Biochemist: The target is subunit 31 of Mediator, the complex that helps regulate RNA polymerase II transcription, here from Mucorales fungi. What is the site like?

Structural biologist: Mostly helical and rich in aromatic side chains. The structures and effects we discuss are all computed, with no laboratory measurement.

Biochemist: The target sequence is: MTTNGDQEKNRFQIELEFIQCLSNPWYLNNLAQQQYFKDPEFINYLEYLTYWKDPEYAKFVMYPHALYFLDLLQYPQFRDYISTSENTQEVHRMQYYHWMYLRNPPRPSEDPAAAPASAQQEQQPSATSSSSAPTS

The starting minibinder, our initial parent sequence, is: SLEEAIKEFYEILEYMESKGANGLVKVLLEILKDRTGAKSIDEISDENLERKIKKAKELMKKGGMDPWEIFFELIEVISSFFRFSWRRVFR

A model of the two together, with the target as the first chain:
């Protein structure tokens, strides 16, 4: 029946768009703040979406971190963790360092989303030697 | 050697903490405790544990010590102990 194929395409797009949003730690924080993680049907939905980890579906996910966050969301410990702004900033900073490692060629992408949002550090994660007096 | 793998696991956690991931390390340890019943990785009797930690360490070296990739590899190590339970709500 043609409507079954159309319904499958609509569901595919809705699920994909939602999964892509999971790559943003502040979107995860918003889900926690809106009490979605307290709804057992929403938790079941997150578990259902894990089929997107199969390669035939994962190939359509633009942001592979979305699938990593989907995995983390299966753990109530992570759902509780991401409910505060301080913890969300920790995840955002870790994700930003990852993008810096991947996107630090001679000419990075022109996408301004690679810029740090809330970092106060000099972005020097390596340990310093005996002259460890930092300057700005 | 399982003893060496356990030592390497804790060195990886210390590295992540040095990069400001203290909260994520706590989450990792709480997930480990919940999934295995163990209070620490020392108490886990999984024959594949050494191999899984060694794989995570190899990826850590390959990724240039990227703490985010390391964190996800450690989650994969933990989740593969109970891969069947990935499809169910955790207690």

What does the binder edit Gly23Asp do?

Structural biologist: The backbone of Gly23, in helix 2, hydrogen-bonds to target Glu90. The edit is predicted to be severely damaging, and no reliable complex emerges. Aspartate probably crowds that bond and repels the glutamate.

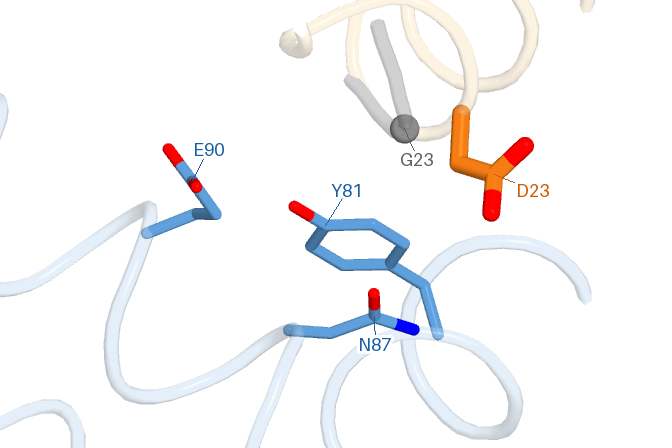
Gly23Asp near target Tyr81, Asn87 and Glu90, with the old side chain gray, the new one orange and target residues blue. Each close-up shows one of several predicted models, with close polar atoms joined by dashes; a bond that most other predictions lack is treated as absent in the text.

Biochemist: And Glu30Ile, further along that helix?

Structural biologist: Glu30 rests against target Gln77. Isoleucine is predicted to be highly damaging, leaving the binder's placement uncertain. A branched hydrocarbon may suit that polar neighbor poorly.

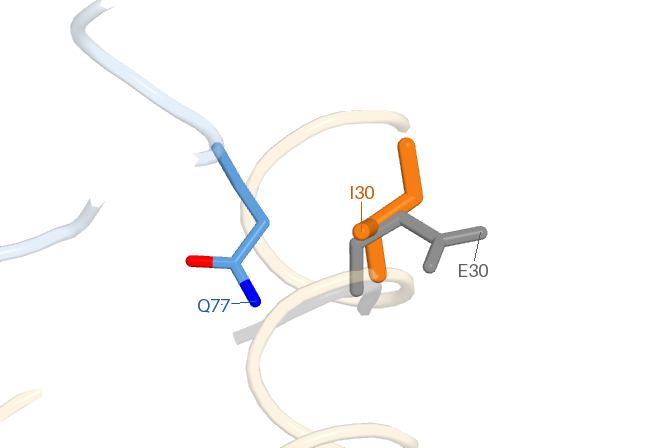
Glu30Ile laid onto the parent's pose, beside target Gln77.

Biochemist: What about Ala21Lys?

Structural biologist: Ala21, in the loop before helix 2, touches target Met94. This edit is predicted to be severely damaging, with no dependable binding mode. Charge may be unwelcome beside the nonpolar methionine.

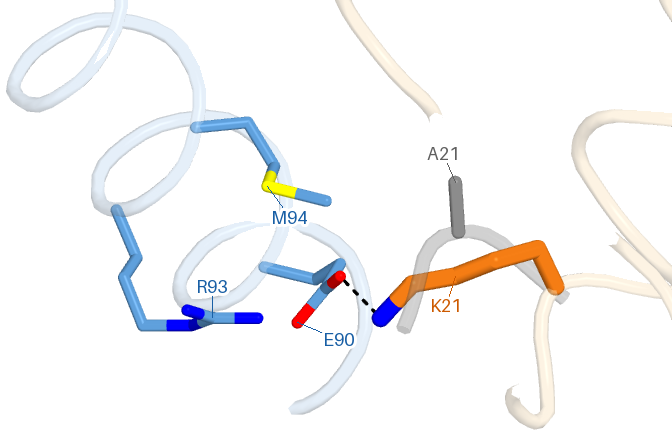
Ala21Lys near target Glu90, Arg93 and Met94.

Biochemist: How does Pro67Met fare?

Structural biologist: Pro67, at the start of helix 4, also meets target Met94. The mutant is predicted to be damaging. Methionine keeps that contact, but the binder shifts: its Phe71 and Ile75 gain contacts while Ala21 leaves Met94. Proline's rigidity may help position the helix.

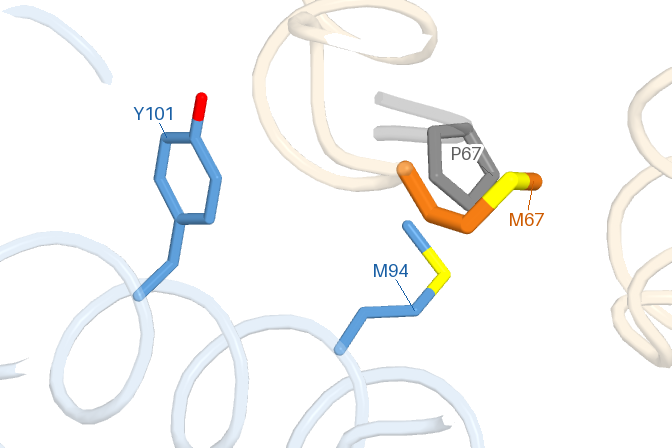
Pro67Met with target Met94 and Tyr101.

Biochemist: And Leu24Tyr?

Structural biologist: Leu24, in helix 2, nestles against target Tyr81 and Met94, and its backbone hydrogen-bonds to Glu90. Tyrosine is predicted to be very damaging, and no convincing complex forms. Its rigid ring and hydroxyl may fit this hydrophobic spot badly.

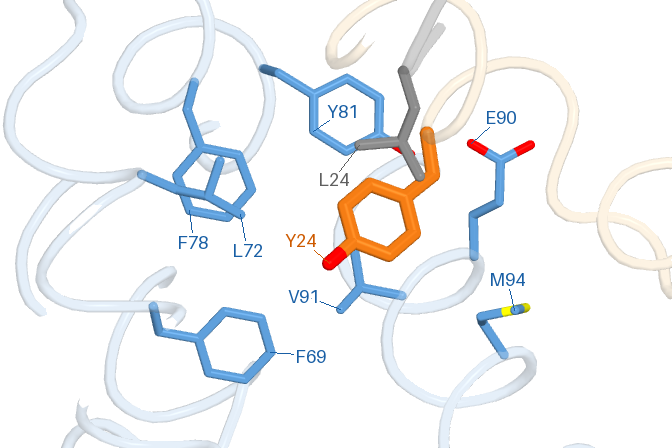
Leu24Tyr among target Phe78, Tyr81, Glu90 and Met94.

Biochemist: What happens with Arg87Val?

Structural biologist: Arg87 lies in a binder loop with no persistent target contact. Valine is predicted to be tolerated, with essentially no change. The pose moves, but valine stays unengaged too, which probably explains the indifference. The parent sequence keeps arginine.

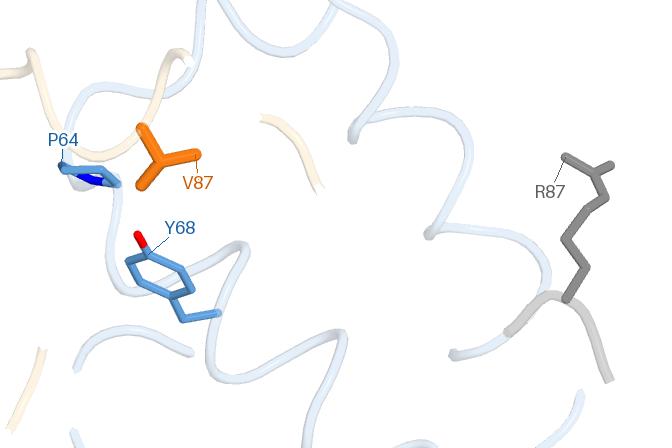
Arg87Val, with the old binder laid onto the new pose, near target Pro64 and Tyr68.

Biochemist: What about Pro67Arg?

Structural biologist: Again this replaces the proline touching target Met94, and it is predicted to be damaging. Arginine finds no lasting partner, the binder moves, and its Gly20 loses a backbone hydrogen bond to target Arg93. Both replacements are consistent with a need for proline's compact ring.

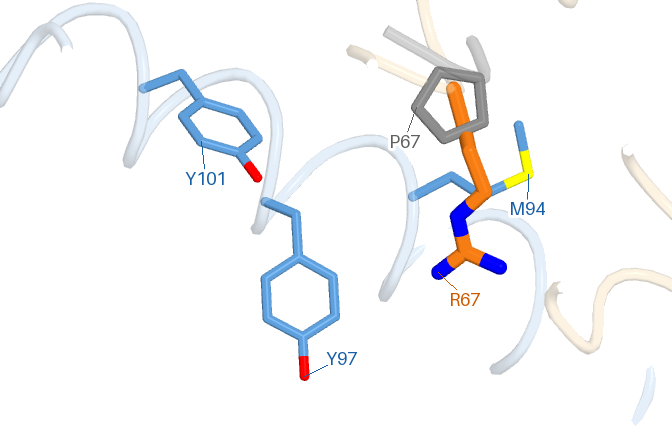
Pro67Arg near target Met94, Tyr97 and Tyr101.

Biochemist: And Arg35Trp?

Structural biologist: Arg35, in helix 2, lies against Tyr75 in a target loop. Tryptophan is predicted to be damaging. It makes no stable contact, the pose changes, and binder Gly20 again loses its bond to target Arg93. Arginine's flexible chain may reach the tyrosine where a stiff indole cannot.

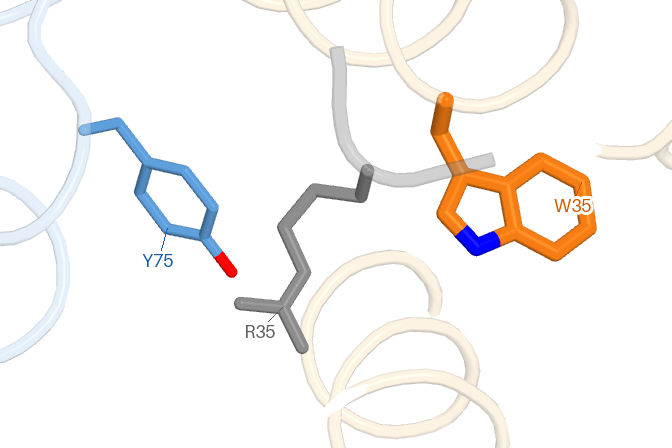
Arg35Trp beside target Tyr75.

Biochemist: How about Ala21Tyr?

Structural biologist: Alanine offers target Met94 just a methyl group. Tyrosine is predicted to be advantageous and enters the parent sequence. It touches both Glu90 and Met94, plausibly covering more surface without lysine's charge. As the binder resettles, its Val27 leaves target Phe78, while its Phe71 gains target Phe69 and Met94, and its Ile75 gains target Tyr68. Pro67Met shows those same gains, so they alone cannot explain the benefit.

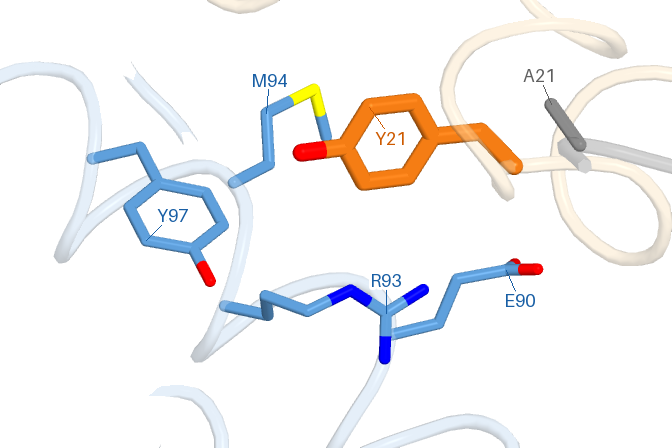
Ala21Tyr with target Glu90, Arg93, Met94 and Tyr97.

Biochemist: What does Trp68His do to that parent sequence?

Structural biologist: Binder Trp68, in helix 4, sits among target His65, Phe69, Met94, Gln95 and His98. Histidine is predicted to be severely damaging. It holds none of these contacts, binder Asp66 loses its hydrogen bond to His98, and the binder repositions so that its Phe81 and Phe82 meet Met94. The smaller, more polar ring probably cannot anchor the helix.

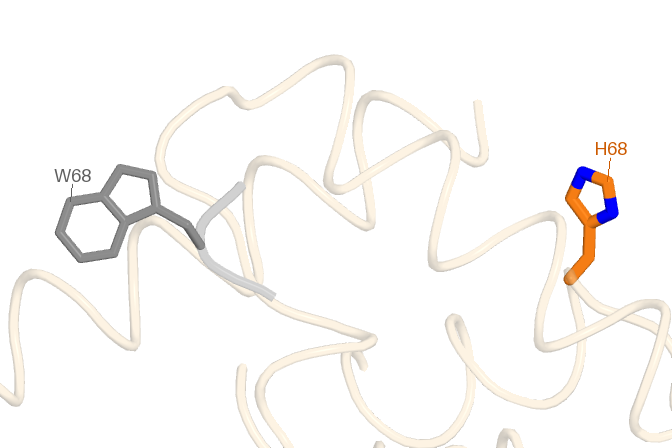
Trp68His, with the old binder laid onto the new pose and no target residue close enough to draw.

Biochemist: And Glu76Phe?

Structural biologist: In the current parent sequence, Glu76 of helix 4 touches and hydrogen-bonds to target Tyr68. The edit is predicted to be tolerated, making little difference, and is not kept. Phenylalanine has no regular target contact, so that bond seems dispensable.

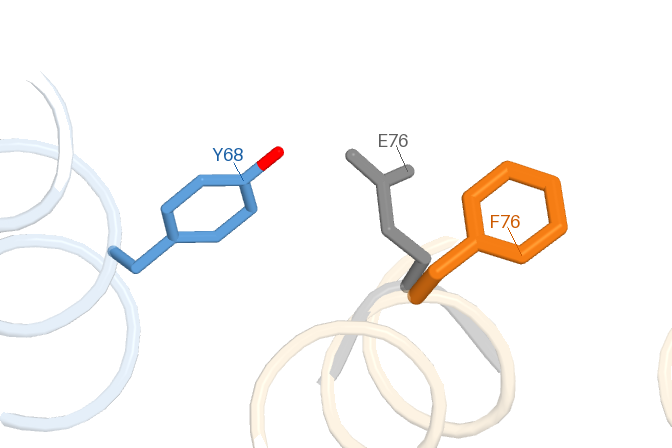
Glu76Phe near target Tyr68.

Biochemist: What about Tyr21Asp?

Structural biologist: Tyr21 covers target Glu90 and Met94. Aspartate is predicted to be highly damaging, with no trustworthy pose. It gives up the ring and probably repels Glu90. Given the lysine result, either charge appears unsuitable here.

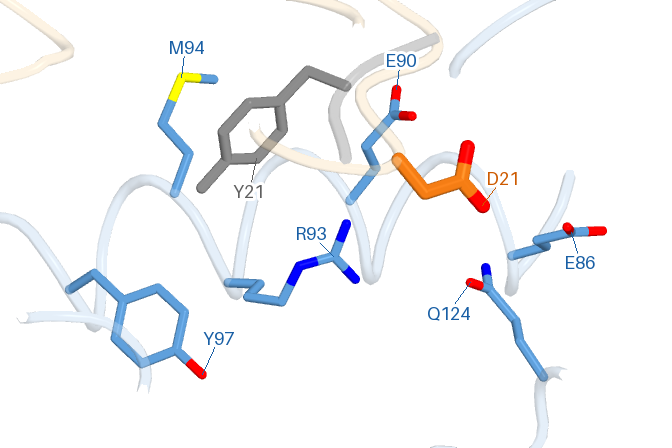
Tyr21Asp laid onto the parent's pose, near target Glu90, Arg93 and Met94.

Biochemist: And Leu24Lys?

Structural biologist: Leu24 still contacts target Tyr81 and Met94, with its backbone bonded to Glu90. Lysine is predicted to be severely damaging, and the binder finds no clear placement. Burying a charge probably costs more than pairing with Glu90 could repay.

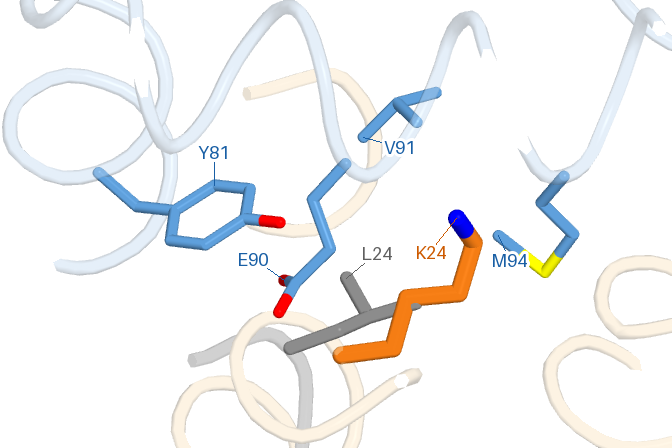
Leu24Lys laid onto the parent's pose, among target Tyr81, Glu90, Val91 and Met94.

Biochemist: Does Leu24Arg differ?

Structural biologist: It removes the same leucine from target Tyr81 and Met94, and is predicted to be very damaging too. No reliable arrangement appears, again suggesting that this spot resists polar groups.

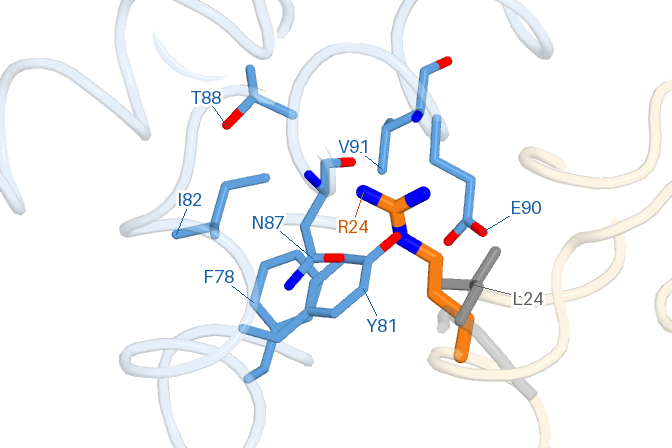
Leu24Arg laid onto the parent's pose, near target Phe78, Tyr81, Glu90 and Val91.

Biochemist: And Leu24Trp?

Structural biologist: Here an indole replaces the leucine against target Tyr81 and Met94. It is predicted to be damaging, though less so than the other replacements. Tryptophan keeps leucine's contacts and adds target Leu72 and Phe78, while binder Asp66 gains target Tyr101, so contacts don't explain the decline. Perhaps its hydrophobicity suits the spot but leucine's shape fits better.

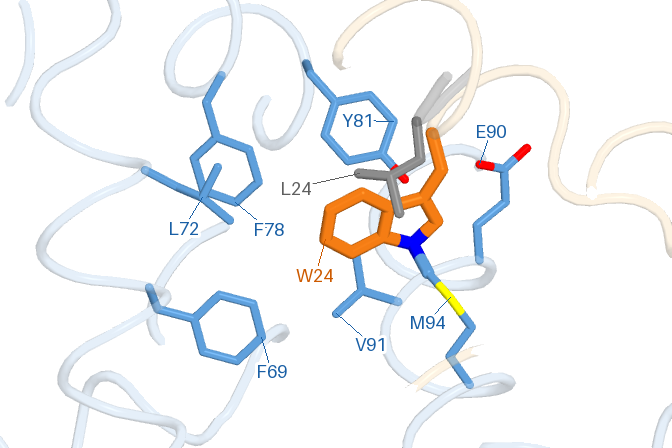
Leu24Trp among target Leu72, Phe78, Tyr81 and Met94.

Biochemist: What about Trp68Tyr?

Structural biologist: Binder Trp68 touches target His65, Phe69, Met94, Gln95 and His98. Tyrosine is predicted to be advantageous and joins the parent sequence. It keeps all those partners, and binder Leu24, Val27 and Glu30 gain contacts with target Glu90, Phe78 and Gln77, respectively. Binder Pro67, Phe71 and Ile75 lose some contact. Tyrosine may be large enough to anchor, unlike histidine, yet slim enough to let helix 2 settle closer.

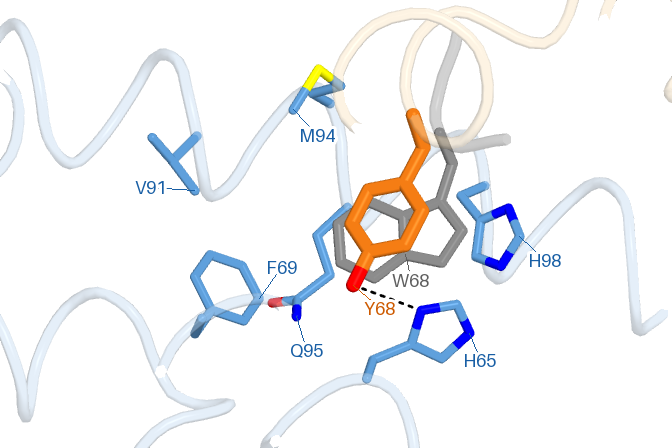
Trp68Tyr among target His65, Phe69, Met94, Gln95 and His98.

Biochemist: And Phe72Tyr?

Structural biologist: Binder Phe72, in helix 4, lies against target Tyr68, Phe69 and Leu72. The added hydroxyl is predicted to be damaging. The ring keeps target Tyr68 but trades Phe69 and Leu72 for His65. The pose shifts, restoring the helix 4 contacts just lost but separating binder Leu24 from target Glu90. The hydroxyl probably draws the ring off its nonpolar patch.

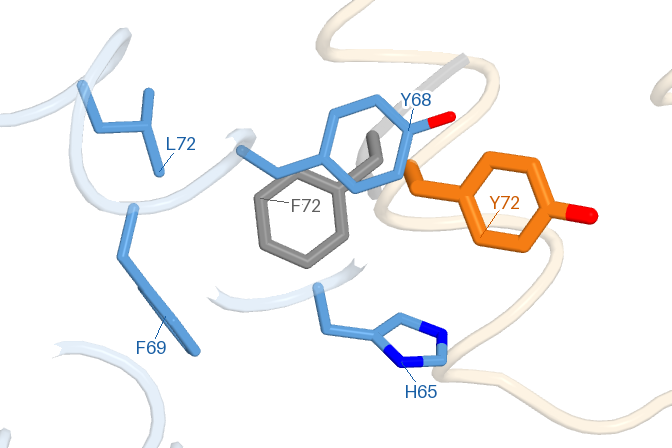
Phe72Tyr with target His65, Tyr68, Phe69 and Leu72.

Biochemist: Which design comes out best?

Structural biologist: The one carrying Ala21Tyr + Trp68Tyr. It is predicted to be far better than the start, with a confidently modelled interface.

Its sequence is: SLEEAIKEFYEILEYMESKGYNGLVKVLLEILKDRTGAKSIDEISDENLERKIKKAKELMKKGGMDPYEIFFELIEVISSFFRFSWRRVFR

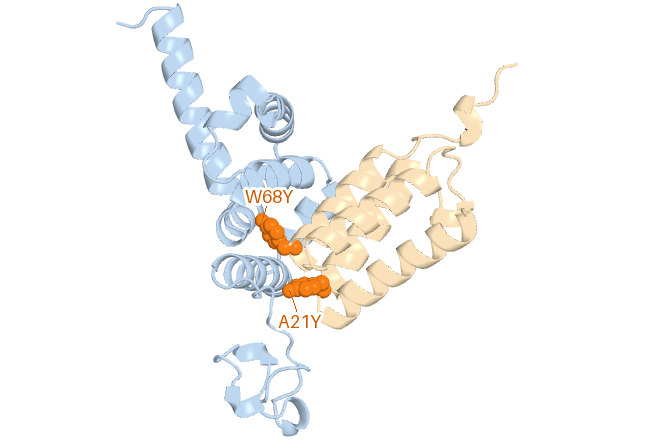
The final complex, with the target pale blue, the binder pale orange and the changed side chains as orange spheres.

Biochemist: So what does this target want from a binder?

Structural biologist: The predictions favor uncharged side chains around target Met94: tyrosine at binder position 21, leucine at 24, and tyrosine at 68, which also reaches target His65, Phe69 and His98. They favor glycine at 23, where the backbone of binder residues 22 to 24 hydrogen-bonds to target Glu90, and phenylalanine at 72 against the target's aromatic patch. Binder Glu30, Arg35 and Pro67 are worth keeping, while positions 76 and 87 appear more permissive. The predictions disfavor charge at 21 or 24, aspartate at 23, bulky rings at 24, histidine at 68 and a hydroxyl at 72.